# A nanobody against ribonuclease P protein component 1

The target is ribonuclease P protein component 1 from Methanomicrobiales.

Target sequence: MITPGNICRHELIGLKAAVERSTNPSQVGISGIVADETKNMLVIFSGDRLKAVQKKGAVFRMHLPDDTLVRVDGSVLVAQPEKRISMRIRKPR

Starting nanobody, numbered sequentially rather than by an antibody scheme: ELQLVESGGGLVQAGGSLTVSCAASGDISRYNYLGWSRQAPGKERELVAEITSSGKISYADTVKGRFTISRDNAKNTLYLQMNSLKPEDTAMYYCAAIRILSSGRAEFHWGQGTQVTVSG

Folding the sequences together gives this model.
């Protein structure tokens, strides 16, 4: 089960996501469905095209499968997806 | 399940041309998005060129004027014609197809890639 506490250890492809804040202001407001993910990038299918967003420097608003909204700092998502999913869970602050 | 297979990659000298193809196992005219991405060694994957269902085409700034995306619906094939190739165009090239279903869910398909190497 994906939760606000474990989203950083979960595969993100298929989740609805929006860029809430970014150090690149042209990317703020990009929203859609996560189509792909690399170490440093989240690729969102937004409107009728793919848009690549740097994870570092961005804050994403994501919908969990149960429609719970979660705000995620993109810096905690920086890793190859397979490595991030296998990481040991660190206690939240 | 739609399968995408890229081909046509290879070694080419700087300044040369190459066409890569993406053969689909099904009807690509039903897809809202067709596109090419590439990933160079040590670099992140980047979007290269795309066609929407309305026929809008866009290119990454790094390839504008040199690359042309096209499709042949009768052959279920997407093409990327690459001219004036540079060593920095060396990468694995991937095609993608995306359809939004009536349910609102997205159907994503990616190919396995074809290697393009530009020497000189």
């Amino acid at each position: 089960m994906i939760t606000p506490g474990n989203i950083c250890r979960h595969e993100l492809i298929g989740l609805k996501a929006a860029v809430e804040r970014s150090t690149n202001p042209s990317q703020v407001g990009i929203s859609g469905i996560v189509a792909d993910e690399t170490k440093n990038m989240l690729v969102i299918f937004s409107g009728d095209r793919l848009k690549a967003v740097q994870k570092k420097g961005a804050v994403f608003r994501m919908h969990l499968p149960d429609d719970t909204l979660v705000r995620v700092d993109g810096s905690v998502l920086v890793a190859q997806p397979e490595k991030r999913i296998s990481m040991r869970i660190r206690k939240p602050r | 399940e739609l399968q995408l297979v890229e081909s046509g990659g290879g070694l080419v000298q700087a300044g040369g041309s190459l066409t890569v193809s993406c053969a689909a196992s099904g009807d690509i005219s039903r897809y809202n998005y067709l596109g090419w991405s590439r990933q160079a060694p040590g670099k992140e994957r980047e979007l290269v060129a795309e066609i929407t269902s309305s026929g809008k085409i866009s290119y990454a700034d790094t390839v504008k004027g040199r690359f042309t995306i096209s499709r042949d619906n009768a052959k279920n094939t997407l093409y990327l014609q690459m001219n004036s190739l540079k060593p920095e165009d060396t990468a694995m090239y991937y095609c993608a197809a995306i359809r939004i279903l009536s349910s609102g869910r997205a159907e994503f398909h990616w190919g396995q890639g074809t290697q393009v190497t530009v020497s000189g």

All structures and effects described here come from computation, not from experiment.

## Trial 1: T52Y, I98M, A106F

The variant with T52Y in CDR2 and I98M and A106F in CDR3 has lower predicted affinity than the starting design, which remains the incumbent. Two small side chains become aromatic, but neither design can be placed reliably on the target, so contacts cannot explain the loss.

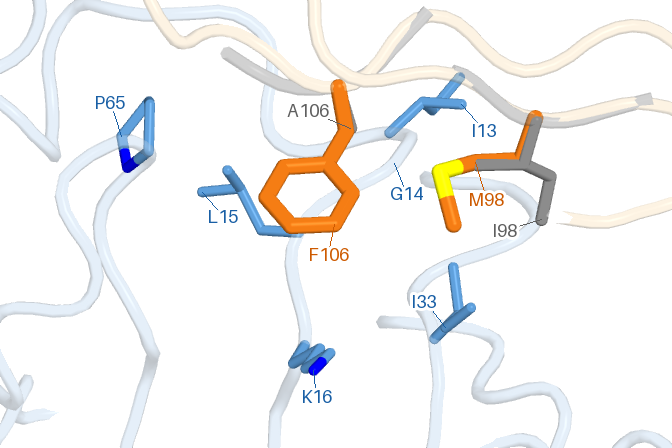
A106F and I98M near target I13, K16, I33 and P65, with the old binder laid onto the new pose, old side chains gray, new ones orange and target residues blue. Throughout, dashed lines are the polar contacts of just the one model drawn; some don't hold up in repeat predictions, and the text doesn't count them.

## Trial 2: Y33R, E50R, F108L

The likely effect of Y33R, E50R and F108L, one in each CDR, is weaker predicted binding. The binder gains positive charge and loses two aromatic rings, while its position on the target stays uncertain.

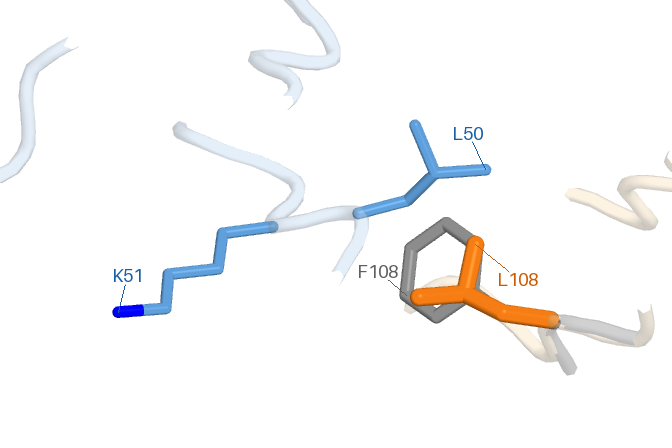
F108L near target L50 and K51, with the old binder laid onto the new pose.

## Trial 3: Y33R, T52H, I100A

Together, Y33R, T52H and I100A are computed to be unfavorable for binding. Arginine again replaces the CDR1 tyrosine, and CDR3 loses hydrophobic bulk. No dependable complex emerges to show which change matters.

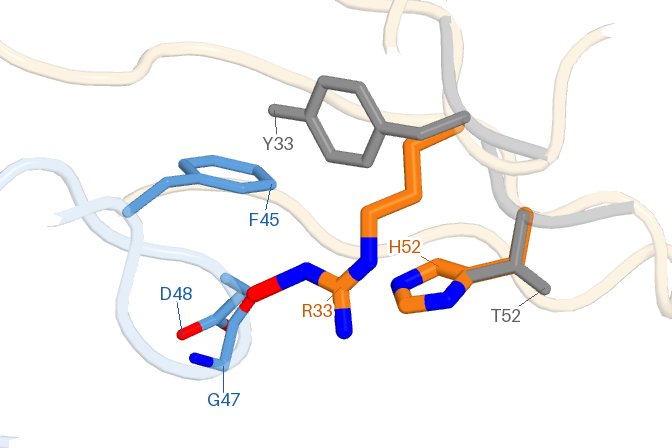
Y33R and T52H near target F45, G47 and D48, with the old binder laid onto the new pose.

## Trial 4: T52N, I98L, I100V

In the model, T52N, I98L and I100V appear detrimental to binding. These conservative changes keep the CDR2 position polar and the two CDR3 positions aliphatic. The binding geometry remains unresolved, as does the cause of the decline.

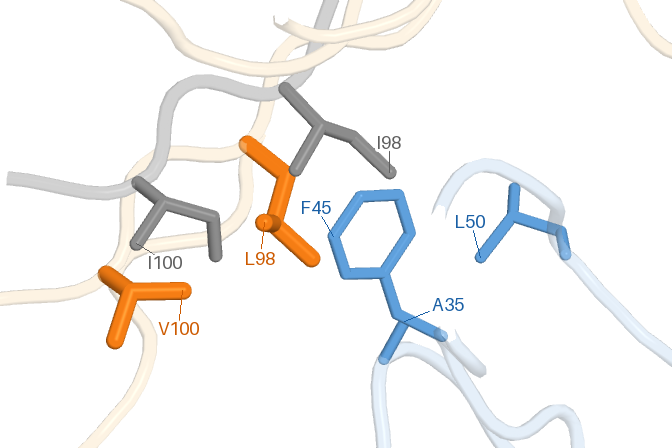
I98L and I100V near target A35, F45 and L50.

## Trial 5: Y33W, S58N

The variant with Y33W in CDR1 and S58N in CDR2 has higher predicted affinity and becomes the incumbent. A defined complex now appears, in which binder W33 rests against target F45 and L50, and binder N58 lies against target R49. The broad indole plausibly covers the two hydrophobic strand residues better than tyrosine could, while asparagine offers the arginine a polar neighbor. Neither change can be credited alone.

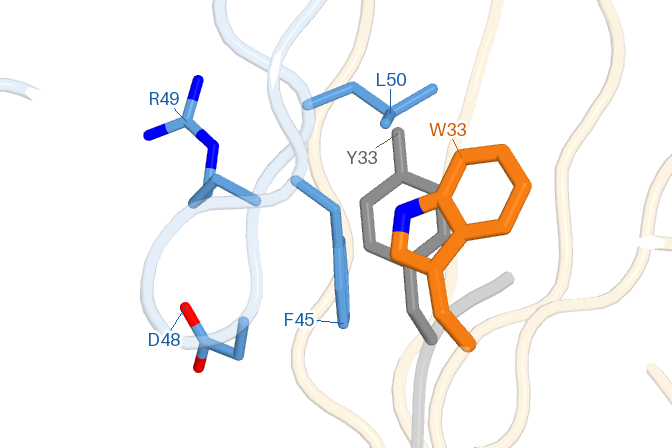
Y33W near target F45, D48, R49 and L50.

## Trial 6: E50F, T52Y, N58E

The expected effect of E50F, T52Y and N58E, all in CDR2, is much weaker binding. In the incumbent, E50 forms a salt bridge with target R49 and a hydrogen bond to the backbone of target L50, while binder T52 contacts target D48. The variant has no reliable placement. Phenylalanine can make neither of glutamate's polar bonds, and two new rings may also crowd the site.

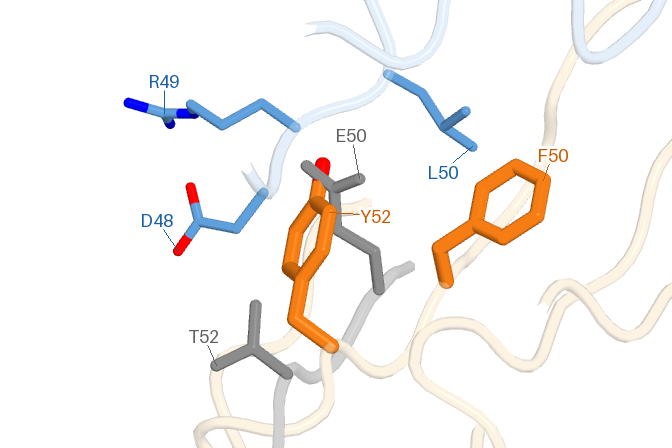
T52Y and E50F near target D48, R49 and L50.

## Trial 7: W33V, F108I

W33V with F108I is predicted to be unfavorable for binding. The incumbent's W33 covers target F45 and L50, and its F108 meets a second hydrophobic patch, target I13, I33 and A35. With both rings gone, the complex is poorly defined. Valine may be too short to stand in for tryptophan, although the two changes cannot be separated.

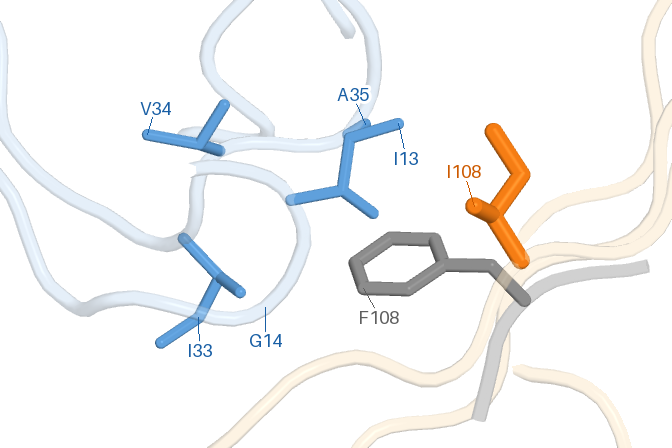
F108I near target I13, I33, V34 and A35.

## Trial 8: E50M, R105G, F108L

E50M, R105G and F108L appear strongly detrimental to modelled binding. Methionine cannot reproduce the salt bridge from binder E50 to target R49, which may explain why the variant finds no clear orientation. In CDR3, glycine replaces an arginine that only grazes target I33, and leucine replaces the ring beside target I13, I33 and A35. Either could add to the loss.

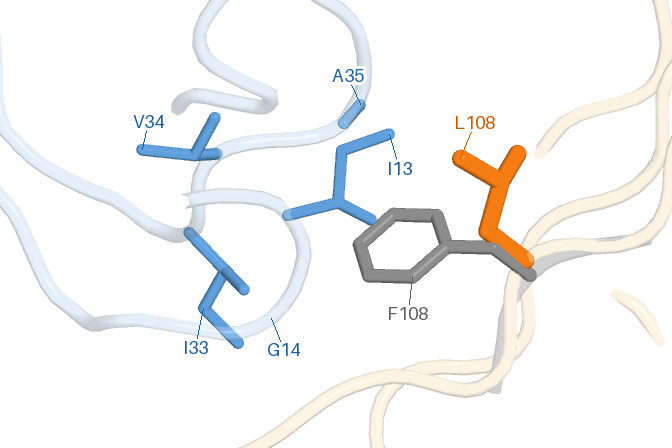
F108L near target I13, I33 and A35, with the variant laid onto the earlier design's pose.

## Trial 9: I98E, F108M

The variant with I98E and F108M has predicted affinity similar to that of the incumbent, which is retained. Before the changes, binder I98 contacts target F45 and L50, and F108 occupies the second hydrophobic patch. Afterward the nanobody sits differently: E98 forms a salt bridge with target R61, which M108 brushes. The new ion pair may offset the lost packing, so the tie does not show that the original site tolerates a charge.

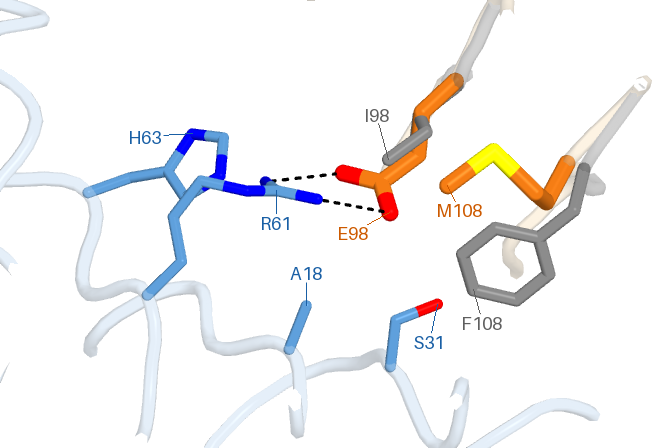
I98E and F108M near target A18, S31, R61 and H63, with the old binder laid onto the new pose.

## Trial 10: N58E, I98W

N58E and I98W are expected to make binding much weaker. The incumbent's contacts, N58 with target R49 and I98 with target F45 and L50, give way to an uncertain arrangement. Glutamate might seem a natural partner for the arginine, but it could repel binder E50, which already engages it. Tryptophan may also be too large for a patch shared with binder W33.

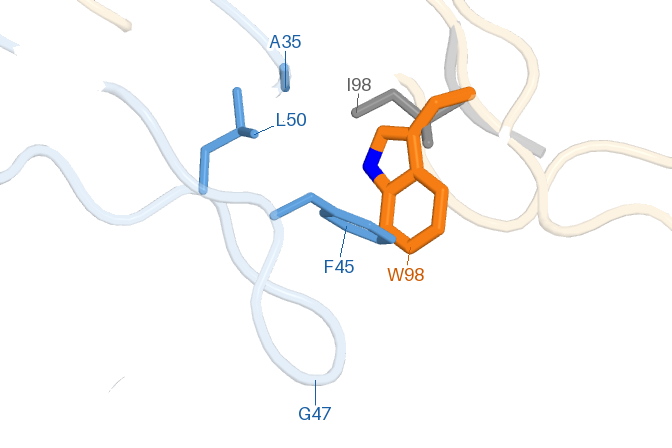
I98W near target A35, F45 and L50, with the variant laid onto the earlier design's pose.

## Trial 11: E50G, N58E

The computed effect of E50G with N58E is highly unfavorable for binding. The pair moves a carboxylate between two binder positions that both contact target R49, and no trustworthy complex results. Net charge is unchanged, which suggests that placement matters: from position 50, glutamate reaches both the arginine and the backbone of target L50.

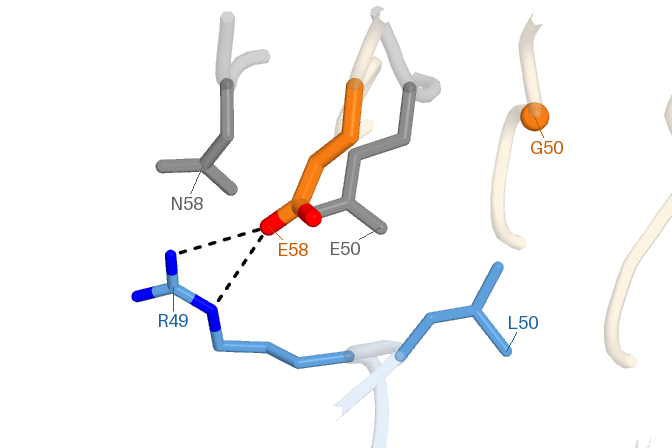
E50G and N58E near target R49 and L50.

## Trial 12: E50D, N58Q, F108Y

E50D, N58Q and F108Y appear detrimental to predicted binding. Each change is conservative, yet the binder's position becomes uncertain. Aspartate may be too short to span target R49 and the L50 backbone, glutamine lengthens the arginine's other neighbor, and tyrosine adds a hydroxyl to a ring that faces nonpolar residues in the incumbent.

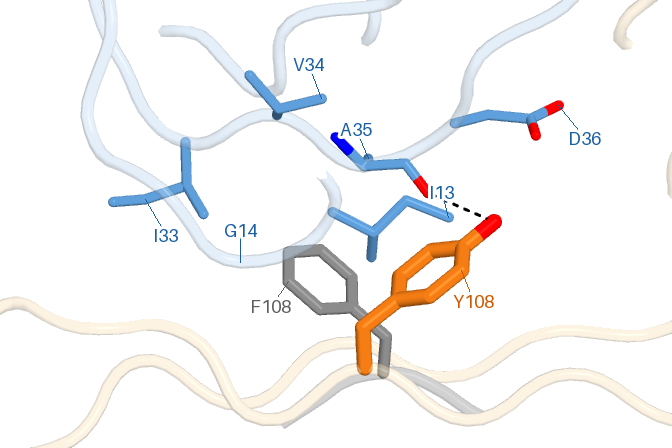
F108Y near target I13, I33, A35 and D36.

## Trial 13: N32D, L34M, S103A

With N32D and L34M in CDR1 and S103A in CDR3, predicted affinity is higher, and all three changes pass into the incumbent. Binder positions 32 and 34 make no persistent target contact before or after, and A103 gains only a glancing one with target K16. Elsewhere, binder K56 now meets target D48. The loops may settle differently, but direct contacts explain little of the gain.

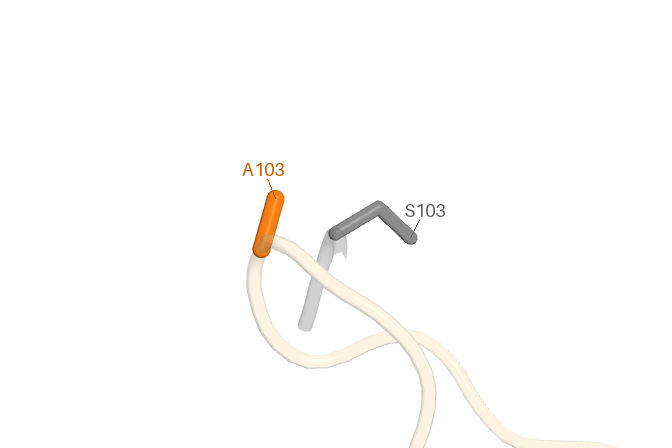
S103A, with no target residue close enough to be drawn.

## Trial 14: E50H, N58G, R105Y

The modelled effect of E50H, N58G and R105Y is much weaker binding. Target R49 loses both its acidic partner and the asparagine beside it, while tyrosine replaces an arginine that skims target I33. The variant cannot be positioned with confidence, as with every earlier replacement of binder E50.

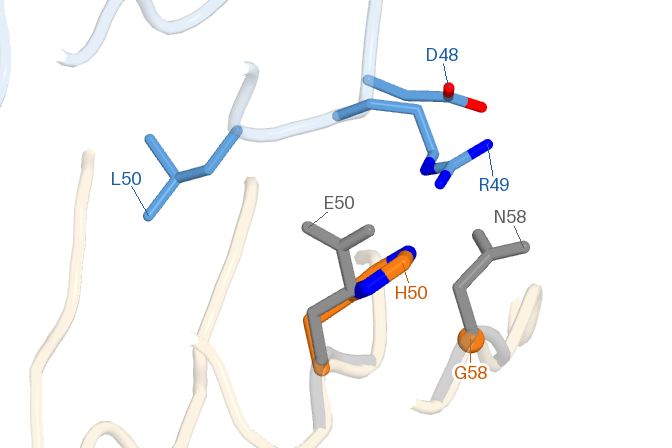
E50H and N58G near target D48, R49 and L50, with the variant laid onto the earlier design's pose.

## Trial 15: T52V, I100L, R105W

T52V, I100L and R105W are predicted to be very unfavorable for binding. In the incumbent, T52 lies against target D48, I100 against target F45, and R105 lightly against target I33. The variant has no well-defined interface. Losing a hydroxyl beside the aspartate, shifting a branch beside the phenylalanine and adding a bulky indole are all possible causes.

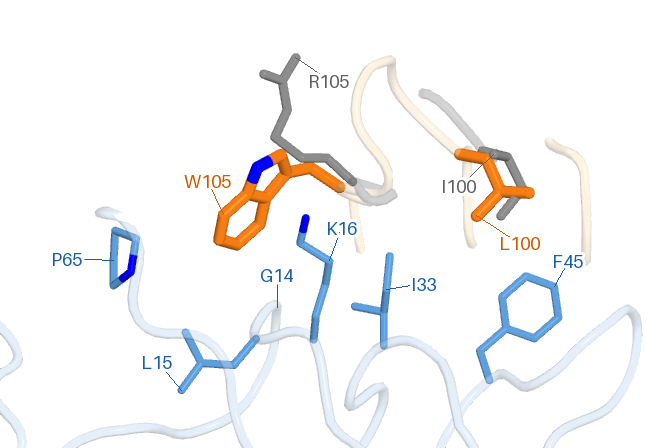
R105W and I100L near target K16, I33, F45 and P65.

## Trial 16: E50D, F108N

In the calculation, E50D and F108N appear severely detrimental to binding. The incumbent's F108 contacts target I13, I33, V34 and A35, a nonpolar surface that should suit an amide poorly. The acid facing target R49 is also shortened, so two regions may suffer at once. No reliable complex remains.

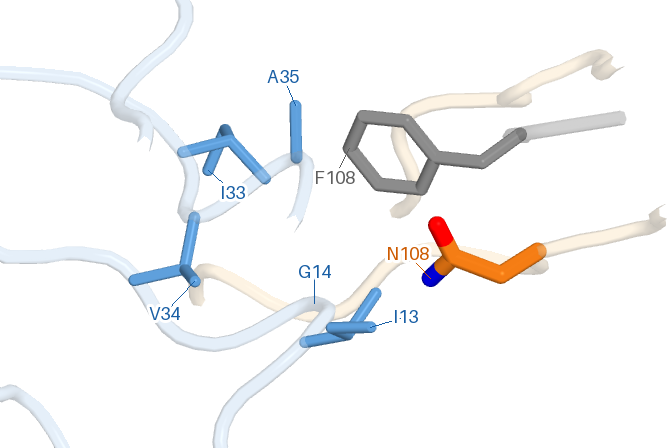
F108N near target I13, I33, V34 and A35.

## Trial 17: F108V

The F108V variant has much higher predicted affinity and becomes the incumbent. Valine keeps the contacts with target I13 and A35 but gives up those with I33 and V34. Two hydrogen bonds to the target backbone appear, from binder R105 to P65 and from framework W110 to A35.

This single change accounts for the gain, perhaps because a compact hydrophobic side chain lets its neighbors approach more closely. Leucine, isoleucine and methionine at this position appear only alongside other changes, so their own merits are unknown.

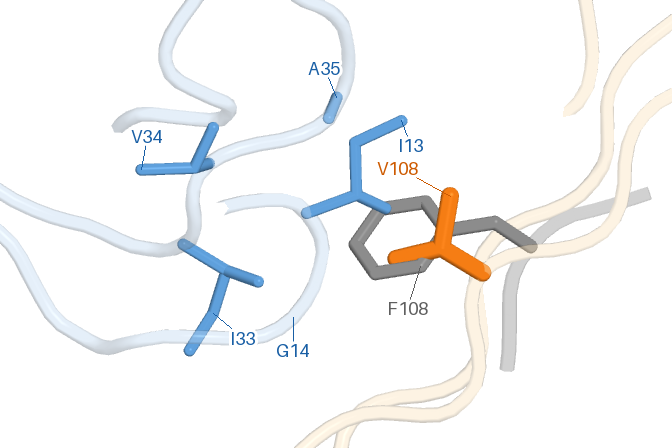
F108V near target I13, I33, V34 and A35.

## Trial 18: W33Y, I98L, R105G

W33Y, I98L and R105G are expected to weaken binding greatly. Binder Y33 still meets target F45 and L50, and L98 still meets F45. G105, however, loses the hydrogen bond to target P65 and only brushes G14, K16 and I33. A new bond between the backbones of binder A106 and target G14 evidently does not compensate. The smaller ring and the missing arginine are both plausible costs.

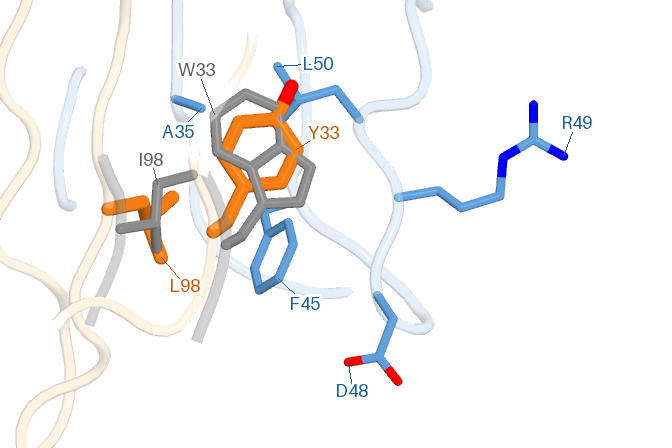
W33Y and I98L near target A35, F45 and L50.

## Trial 19: W33Y, K56R

W33Y with K56R is computed to be strongly unfavorable for binding. Tyrosine again keeps its hydrophobic partners, but the salt bridge from K56 in CDR2 to target D48 disappears. R56 instead bonds to the D48 backbone and lies against target R49, bringing like charges together. Binder R105 also loses its bond to target P65. Repulsion probably contributes, though W33Y is common to this loss and the previous one.

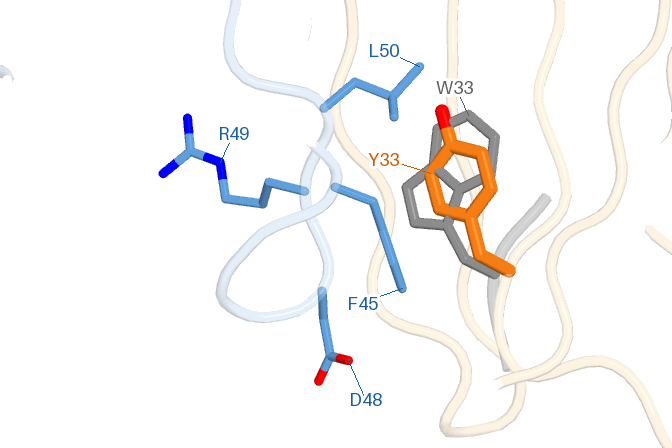
W33Y near target F45, D48, R49 and L50.

## What the target wants from a binder

The best design comes from trial 17 and carries N32D, Y33W, L34M, S58N, S103A and F108V. Its predicted binding is far better than that of the starting design, and its interface is modelled with moderate confidence.

Final sequence: ELQLVESGGGLVQAGGSLTVSCAASGDISRYDWMGWSRQAPGKERELVAEITSSGKINYADTVKGRFTISRDNAKNTLYLQMNSLKPEDTAMYYCAAIRILSAGRAEVHWGQGTQVTVSG

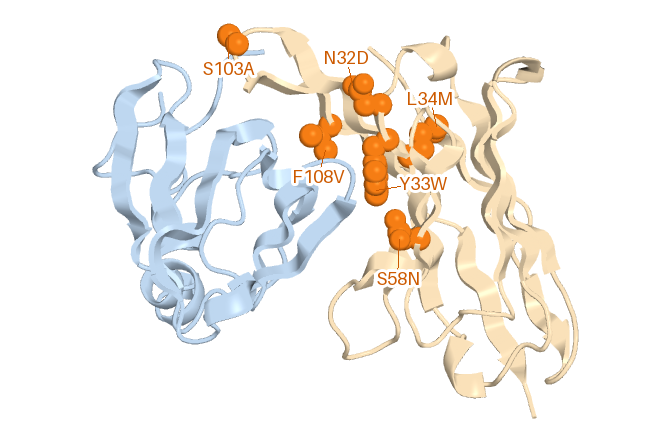
The whole final complex, with the target pale blue, the binder pale orange and side chains that differ from the start as orange spheres.

The predictions favor hydrophobic cover on two patches. Binder W33, I98 and I100 gather on target F45, with W33 and framework L47 on target L50. At target I13 and A35, compact V108 is preferred to phenylalanine, the only preference established by a single change. It comes with bonds from binder R105 and W110 to the target backbone.

They also favor precisely placed charges: binder E50 opposite target R49 and binder K56 opposite target D48, flanked by neutral, polar N58 and T52. In the framework, R45 pairs with target D36, and E44 hydrogen-bonds to target T38 and N40.

On the less direct evidence of combined changes, the predictions disfavor replacing binder E50, even with aspartate, shrinking W33 or giving up R105. They also argue against glutamate at binder position 58, arginine at 56 and a polar side chain at 108.